# Editing a nanobody against a glyoxalase-like protein

The target is a glyoxalase-like domain-containing protein from Actinomycetes.

Target sequence: MDRTPGLGITFDCHDAQVVAAFWRHALGYVESPPPSGWADWASFLTDHDVPEEEWGDGATIRAASGDGPSISFLRVPEAKTIKNRVHLDVKVSGGRDVEQPLRESRILATEADLVAHGARRQGESRVDERLDHLIMEDPEGNEFCIV

Starting nanobody, numbered sequentially along the chain: QVQLVESGGGLVQAGGSLRLSCAASGRGSSSYSMGWFRQAQGKEREFVATILAGGGKTYYTNSVKGRFTISRDDATNTVYLQMNSLKPEDTAIYYCAATRSEYNSFLYFFLTTDYWGQGTQVTVSS

Co-folded model of the target and the binder:
């Protein structure tokens, strides 16, 4: 059987619902639906006698089209203490072949939107004094780039 | 690597009982949360029950509450599903499932199931 393995991404979180909501917005993803037979996750969790204080233990999101990796978010007790060794790129500029004013405009517009949803600028990278990409943190300090 | 081997399926009349077993083997398997999913012909695989590692907290899907009981024998590293008052709609392939237990919660188990058995058929006739 020759199958290409699939890819999923998992974030370890303090608050899975907060981080999931941010990335759902940032990527244009949707909440993954609960299993068939439940209208929403709240009814699913209630029917399984999961106390509300556990509802923030996990979340999952997916592309509406089905293209791209699903992303899961899991509450863990360990705090982030150092820089992540893997980060995501939010690609909005169209690449380095796009005219620089348009690239920069797309990057900065995305930054403004994501900051309004809980991101923070950490830094930037410039090539020949022009903006190349932004270095950001999500609501729990996970590093990512807007490129 | 963890292996899961189910047994105990079969044909039973409505109202009857079966006990499914899932023996887990492999290094570290005694620390896993374990449970059962089922898949009826033409339907999505659905969660049935889980017993979390460390303390044995249990969760059940609503349609089996009061009829099914999940339990674990740590000495033999085996999880059981006692199924009573069986109905034709319980007919399915039942899969044992396990996940690493570092973060013992229902959603962790449900969202991150790492290991699956091959399945055992349960058929409930009227």
């Amino acid at each position: 059987m020759d199958r290409t393995p699939g890819l999923g991404i998992t974030f370890d979180c303090h608050d899975a619902q907060v981080v999931a909501a941010f990335w759902r917005h940032a990527l244009g993803y949707v909440e993954s639906p609960p299993p068939s037979g439940w209208a929403d996750w709240a009814s699913f969790l209630t029917d399984h006698d999961v106390p509300e204080e556990e509802w923030g233990d996990g979340a999952t999101i997916r592309a509406a089209s089905g293209d791209g990796p699903s992303i899961s978010f899991l509450r863990v007790p360990e705090a982030k203490t150092i820089k992540n060794r893997v980060h995501l790129d939010v690609k909005v500029s169209g690449g380095r072949d796009v005219e620089q004013p348009l690239r920069e405009s797309r990057i900065l517009a995305t930054e403004a939107d994501l900051v309004a949803h809980g991101a923070r600028r950490q830094g930037e990278s410039r090539v020949d004094e022009r903006l190349d990409h932004l270095i950001m943190e999500d609501p729990e300090g996970n590093e990512f780039c807007i490129v | 690597q963890v292996q899961l081997v189910e047994s105990g399926g079969g044909l039973v009349q409505a109202g009857g009982s079966l006990r499914l077993s899932c023996a887990a083997s492999g290094r570290g398997s005694s620390s896993y949360s374990m449970g059962w999913f089922r898949q009826a012909q033409g339907k999505e695989r659905e969660f049935v029950a889980t017993i979390l590692a460390g303390g044995g907290k249990t969760y059940y899907t609503n349609s089996v509450k009061g009829r099914f009981t999940i339990s674990r024998d740590d000495a033999t590293n085996t999880v059981y599903l006692q199924m009573n008052s069986l109905k034709p709609e319980d007919t399915a392939i039942y899969y044992c499932a396990a996940t690493r237990s570092e973060y013992n919660s229902f959603l962790y188990f449900f969202l991150t199931t790492d290991y699956w058995g091959q399945g055992t058929q349960v058929t409930v006739s009227s």

All structures and outcomes here are computed, so each verdict reflects a predicted interface and not a measured affinity.

## 1. Positions 59 and 106

With aspartate in place of Tyr59 in CDR2 and tyrosine in place of Phe106 in CDR3, the first candidate ranks far lower than the starting nanobody, which serves as the template. In the template, Tyr59 rests against the target's Val50 and hydrogen-bonds to its Glu54, while Phe106 nestles among the target's Phe44, Leu45, His48 and Val50.

The candidate cannot be placed reliably on the target. Aspartate may be repelled by Glu54, and an added hydroxyl may suit the largely nonpolar patch poorly, but the effects cannot be separated. Neither edit is kept.

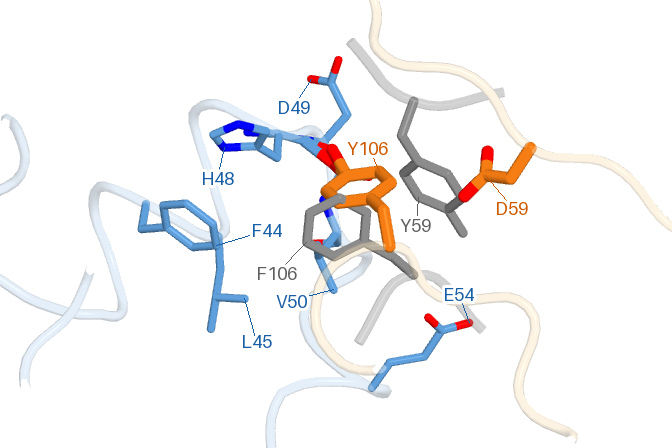
Tyrosine in place of Phe106 and aspartate in place of Tyr59, with old side chains gray, new ones orange, and target residues including Phe44, His48, Val50 and Glu54 blue. These views use one predicted model apiece and draw its polar contacts as dashes; the text goes by what most predictions agree on, which may be fewer bonds.

## 2. Positions 107 and 110

Arginine in place of both Leu107 and Phe110 in CDR3 is predicted to diminish binding sharply. The leucine lies against the target's Leu45, Trp55, Asp57 and Gly58, and the phenylalanine against its Pro35, Trp41 and Phe44. No dependable binding mode emerges for the candidate, plausibly because charged groups are costly to bury on such hydrophobic surfaces. The template stands.

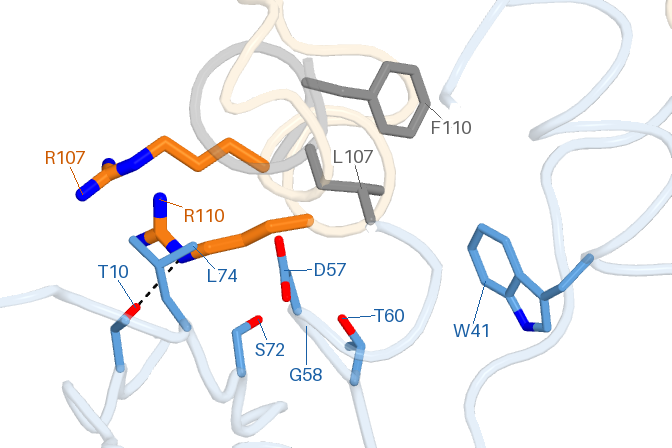
Arginine in place of Leu107 and Phe110, shown with the target's Trp41, Asp57, Gly58 and Leu74.

## 3. Positions 102 and 103

A candidate with serine in place of Glu102 and glycine in place of Tyr103, both in CDR3, outperforms the template in silico. Glu102 has no steady partner, whereas Tyr103 covers the target's Val76, Pro77 and Glu78 and hydrogen-bonds to the last. The new serine only grazes that loop, and the glycine brushes the target's Arg75 and Val76.

These sparser contacts do not explain the gain. Removing a negative charge near the target's Glu78 may help, as may a more pliable backbone. Both edits enter the template.

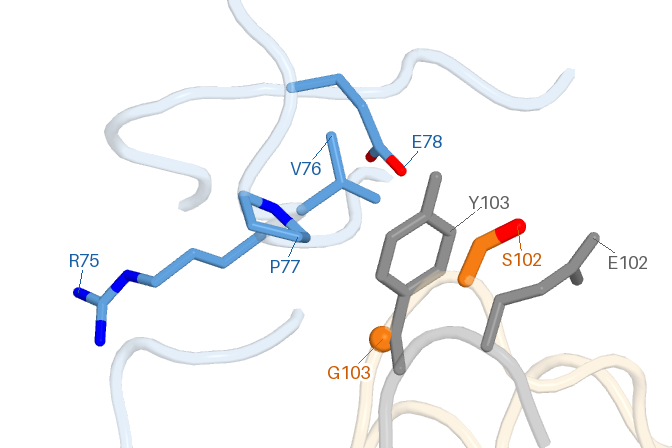
Glycine in place of Tyr103 and serine in place of Glu102, beside the target's Arg75, Val76, Pro77 and Glu78.

## 4. Positions 59 and 106

With serine in place of Tyr59 and leucine in place of Phe106, the modelled interface deteriorates severely, and the nanobody's position becomes uncertain. Serine is probably too short to reach the target's Val50 and Glu54 as tyrosine does. Leucine remains hydrophobic but lacks the flat ring that meets the target's Phe44 and His48. Either loss could be responsible, and both edits are dropped.

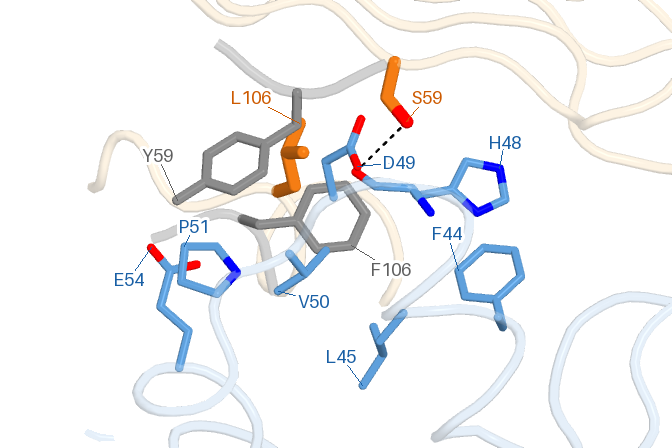
Leucine in place of Phe106 and serine in place of Tyr59, with the target's Phe44, Leu45, His48, Val50 and Glu54.

## 5. Position 110

Tyrosine in place of Phe110 is predicted to boost binding. The new ring meets the same target residues as the old, Pro35, Trp41 and Phe44, so the gain belongs to this edit although the contacts do not account for it. One possibility is that the ring's tip is partly exposed, where a hydroxyl could stay hydrated. Tyr110 is carried forward.

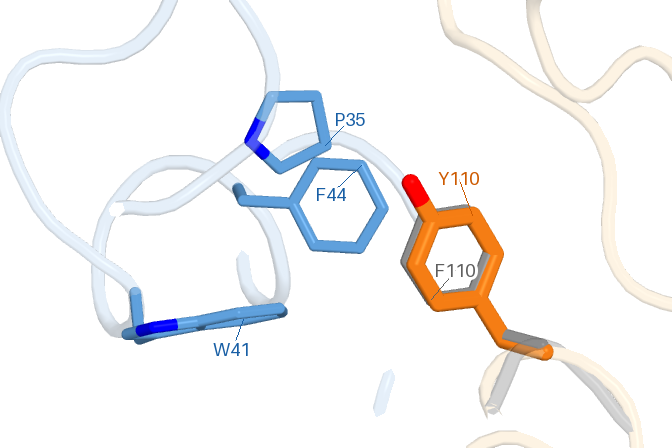
Tyrosine in place of Phe110, beside the target's Pro35, Trp41 and Phe44.

## 6. Positions 101 and 108

With histidine in place of Ser101 and serine in place of Tyr108, both in CDR3, the modelled interface improves. Ser101 makes no lasting contact, but histidine reaches the target's strands, hydrogen-bonding to Asp12 and leaning on Leu74. Tyr108 lies against the target's Leu74 and Val76, while its replacement only skims Leu74. Nearby, the binder's Leu107 parts from the target's Trp55, and its Leu111 from the target's Gly58.

The histidine's new contacts plausibly outweigh these losses, though the smaller residue at 108 may also contribute. The template takes both edits.

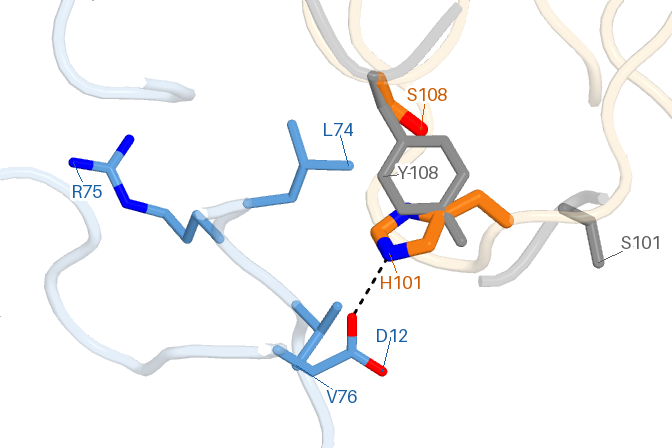
Histidine in place of Ser101 and serine in place of Tyr108, with the old binder laid onto the new pose near the target's Asp12, Leu74, Arg75 and Val76.

## 7. Positions 101 and 105

Isoleucine in place of His101, together with arginine in place of Ser105 in CDR3, underperforms the template in silico. Isoleucine has no polar side-chain group to offer the target's Asp12 and also loses touch with its Leu74. Where Ser105 simply rests on the target's Asp57, arginine forms salt bridges with both Asp57 and Glu54.

Surrounding contacts shift, and hydrogen bonds vanish between the binder's Tyr59 and the target's Glu54, and between the binder's Ser102 and the target's Glu78. The new charge pairs apparently do not repay these losses, and the template is unchanged.

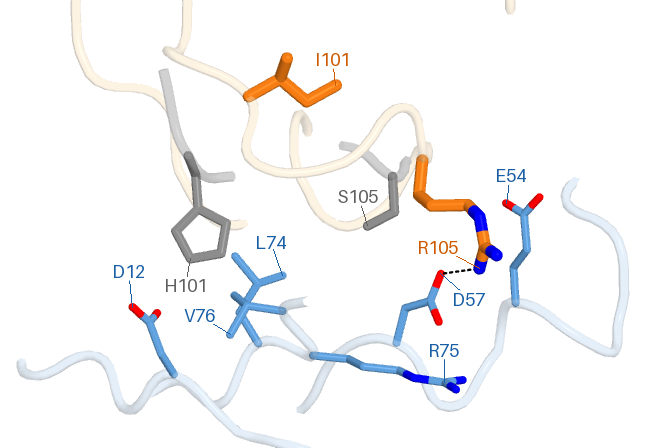
Arginine in place of Ser105 and isoleucine in place of His101, with the target's Asp12, Glu54, Asp57 and Leu74.

## 8. Position 101

Arginine in place of His101 ranks lower than the template. It keeps contact with the target's Leu74 but, despite its positive charge, forms neither a hydrogen bond nor a salt bridge with Asp12. Elsewhere, the binder's Glu44 gains a hydrogen bond to the target's Ser36, and its Leu111 reaches the target's Gly58 and Ala59. This single edit suggests that a compact, well-placed ring suits the site better than a long, flexible cation. His101 stays.

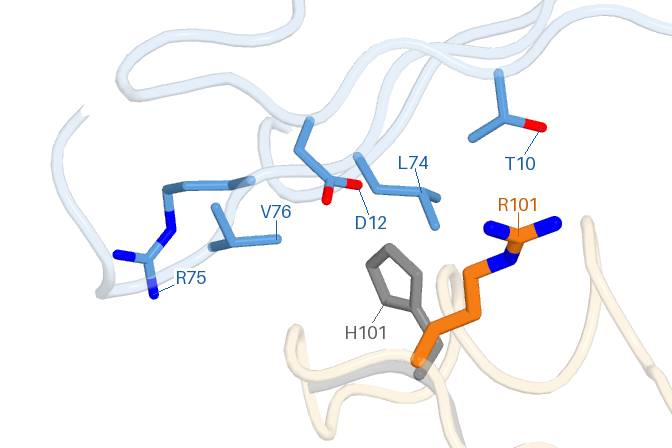
Arginine in place of His101, near the target's Thr10, Asp12, Leu74 and Val76.

## 9. Positions 105 and 106

Glutamine in place of Ser105 and arginine in place of Phe106 are together predicted to diminish binding greatly. The template's serine touches the target's Asp57, and its phenylalanine fills the patch around the target's Phe44 and Leu45. The candidate's complex is too uncertain for contacts to be read. A charge in that patch is a likely cause, although glutamine cannot be cleared. Neither edit is retained.

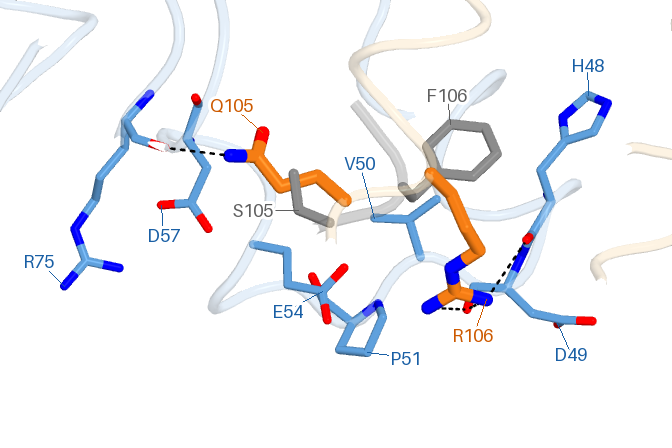
Arginine in place of Phe106 and glutamine in place of Ser105, with the target's His48, Val50, Glu54 and Asp57.

## 10. Positions 106 and 110

A candidate bearing asparagine in place of Phe106 and valine in place of Tyr110 ranks far lower. In the template both rings touch the target's Phe44, and Tyr110 also meets its Pro35. Without them, the nanobody finds no convincing placement. A small amide and a short branched side chain probably cannot cover the same surface, and the template keeps its rings.

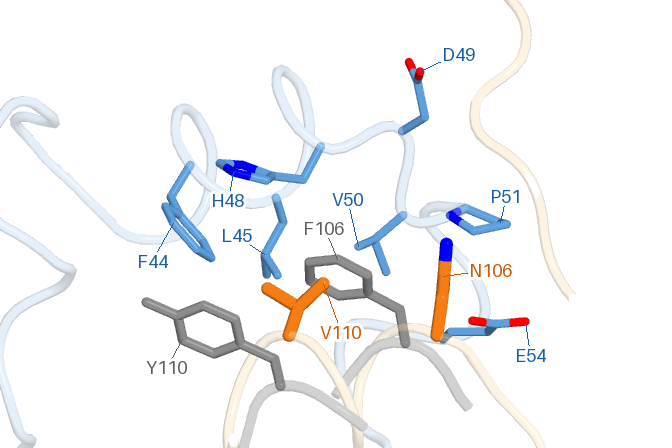
Asparagine in place of Phe106 and valine in place of Tyr110, with the target's Phe44, Leu45, His48 and Val50.

## 11. Positions 103 and 110

With arginine in place of both Gly103 and Tyr110, the candidate underperforms in silico by a wide margin. Unlike the glycine, which hardly reaches the target, Arg103 forms a salt bridge with the target's Asp12 and lies along its Leu74 and Val76. Arg110 retains the target's Phe44 but loses Pro35. The binder's Ser102 and Leu111 also release the target's Glu78 and Leu74, respectively.

Losing the ring at 110, disturbing the loop around 103, or both may cost more than the salt bridge returns. The edits are discarded.

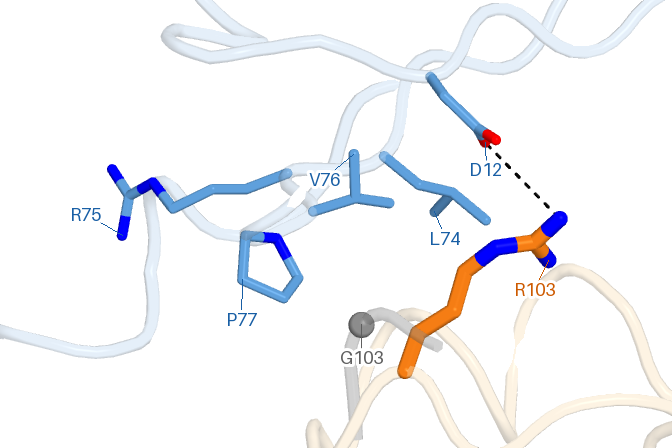
Arginine in place of Gly103, beside the target's Asp12, Leu74, Arg75, Val76 and Pro77.

## 12. Position 107

With glycine in place of Leu107, the modelled interface deteriorates drastically. The leucine sits against the target's Leu45, Asp57 and Gly58, and without its side chain no trustworthy pose remains. As the only edit, this ties the loss to position 107. Glycine presumably leaves a gap and may also loosen CDR3. Leu107 remains in the template.

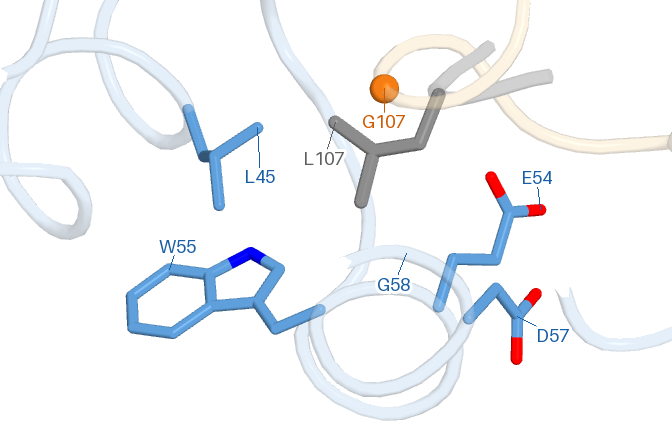
Glycine in place of Leu107, with the target's Leu45, Trp55, Asp57 and Gly58.

## 13. Positions 106 and 112

Valine in place of Phe106, paired with isoleucine in place of Thr112 in CDR3, ranks far below the template. The original phenylalanine spans the target's Phe44, Leu45, His48 and Val50, and the threonine touches its Leu74. Both replacements are hydrophobic, yet the bound arrangement is unresolved. Valine may be too small to stand in for the ring, though isoleucine could share the blame. Neither is adopted.

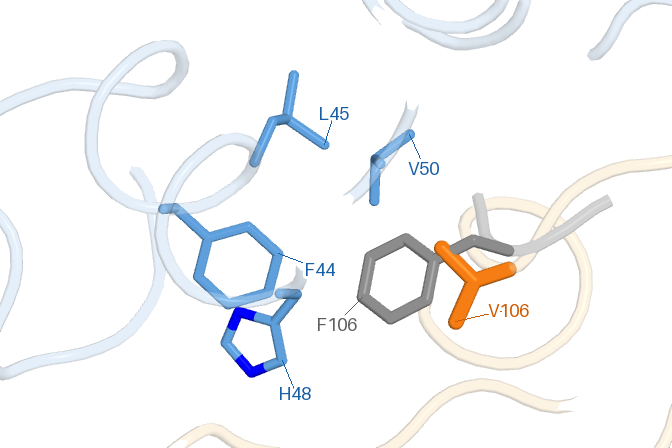
Valine in place of Phe106, with the target's Phe44, Leu45, His48 and Val50.

## 14. Positions 101 and 102

Tyrosine in place of His101 and threonine in place of Ser102 are predicted to diminish binding. Tyrosine preserves the hydrogen bond to the target's Asp12 and the contact with Leu74, and adds Thr10 and Val76. Threonine, like serine, hydrogen-bonds to the target's Glu78. The contacts leave the decline unexplained, and show that keeping the bond to Asp12 is no guarantee of rank. The template stays as it is.

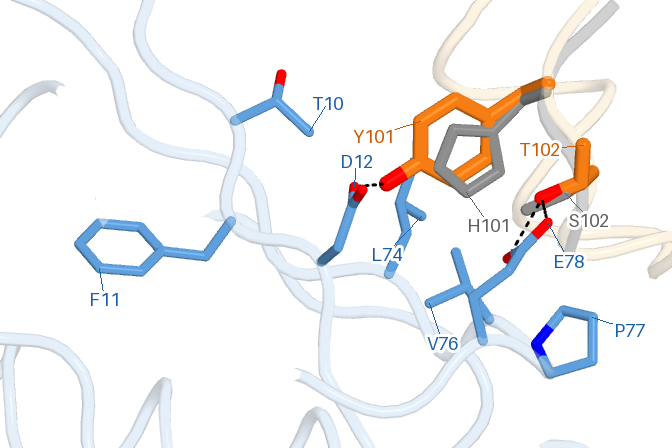
Tyrosine in place of His101 and threonine in place of Ser102, near the target's Thr10, Asp12, Leu74, Val76 and Glu78.

## 15. Positions 107 and 110

Carrying isoleucine in place of Leu107 and glycine in place of Tyr110, this candidate heavily underperforms in silico and has no well-defined position on the target. Glycine removes the ring that covers the target's Pro35 and Phe44. Isoleucine branches closer to the backbone than leucine and may fit less well against the target's Leu45 and Gly58. Their separate costs are unknown, and neither edit is kept.

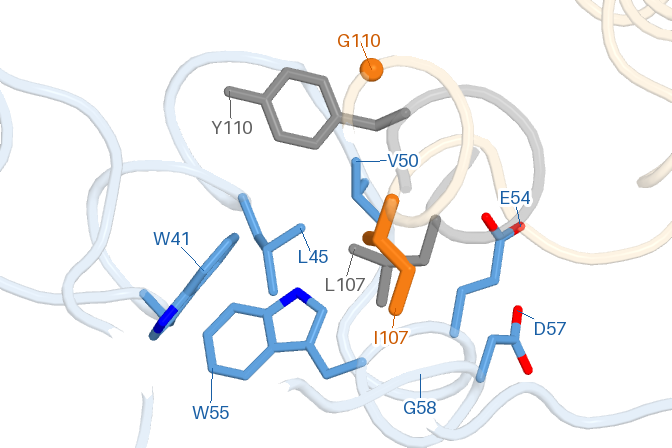
Isoleucine in place of Leu107 and glycine in place of Tyr110, with the candidate laid onto the template's pose near the target's Trp41, Leu45, Trp55 and Gly58.

## What the target wants from a binder

The best design is candidate 6, which ranks far higher than the starting nanobody and has a confidently predicted interface. It carries His101, Ser102, Gly103, Ser108 and Tyr110.

Final sequence: QVQLVESGGGLVQAGGSLRLSCAASGRGSSSYSMGWFRQAQGKEREFVATILAGGGKTYYTNSVKGRFTISRDDATNTVYLQMNSLKPEDTAIYYCAATRHSGNSFLSFYLTTDYWGQGTQVTVSS

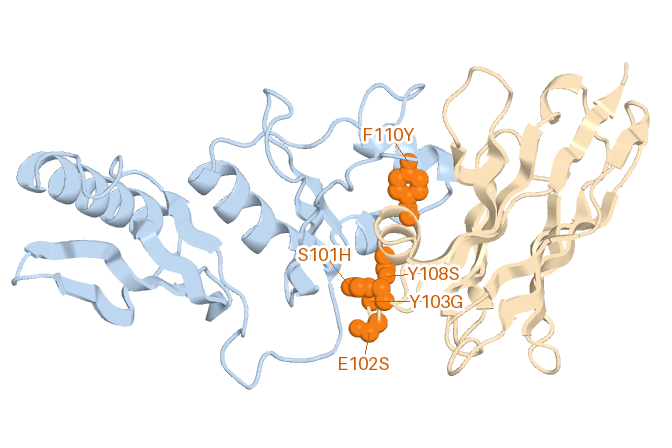
The whole final complex, with the target pale blue, the binder pale orange, and side chains that differ from the start as orange spheres.

The predictions favor a hydrophobic CDR3 core: Phe106 against the target's Phe44, Leu45, His48 and Val50, Leu107 against its Leu45, Asp57 and Gly58, and an aromatic ring at 110, preferably tyrosine, against its Pro35 and Phe44. Single edits support the choices at 107 and 110. Every candidate lacking Phe106 ranks far lower, but each carries a second edit, and the same caution applies to Tyr59.

Around this core, the predictions favor well-placed polar groups. The binder's His101 and Ser102 hydrogen-bond to the target's Asp12 and Glu78, accompanied by small residues at 103 and 108, while Leu111 and Thr112 rest on the target's Leu74. In CDR2, Lys57 and Tyr59 engage the target's Glu54, and framework residues Phe47, Thr61, Asn62 and Lys65 meet the target's stretch from Asp47 to Asp49.

The predictions disfavor shrinking the core side chains or giving them a charge. They also give no support to adding arginine simply because the target is acidic, since every candidate that does so ranks lower, even when new salt bridges form.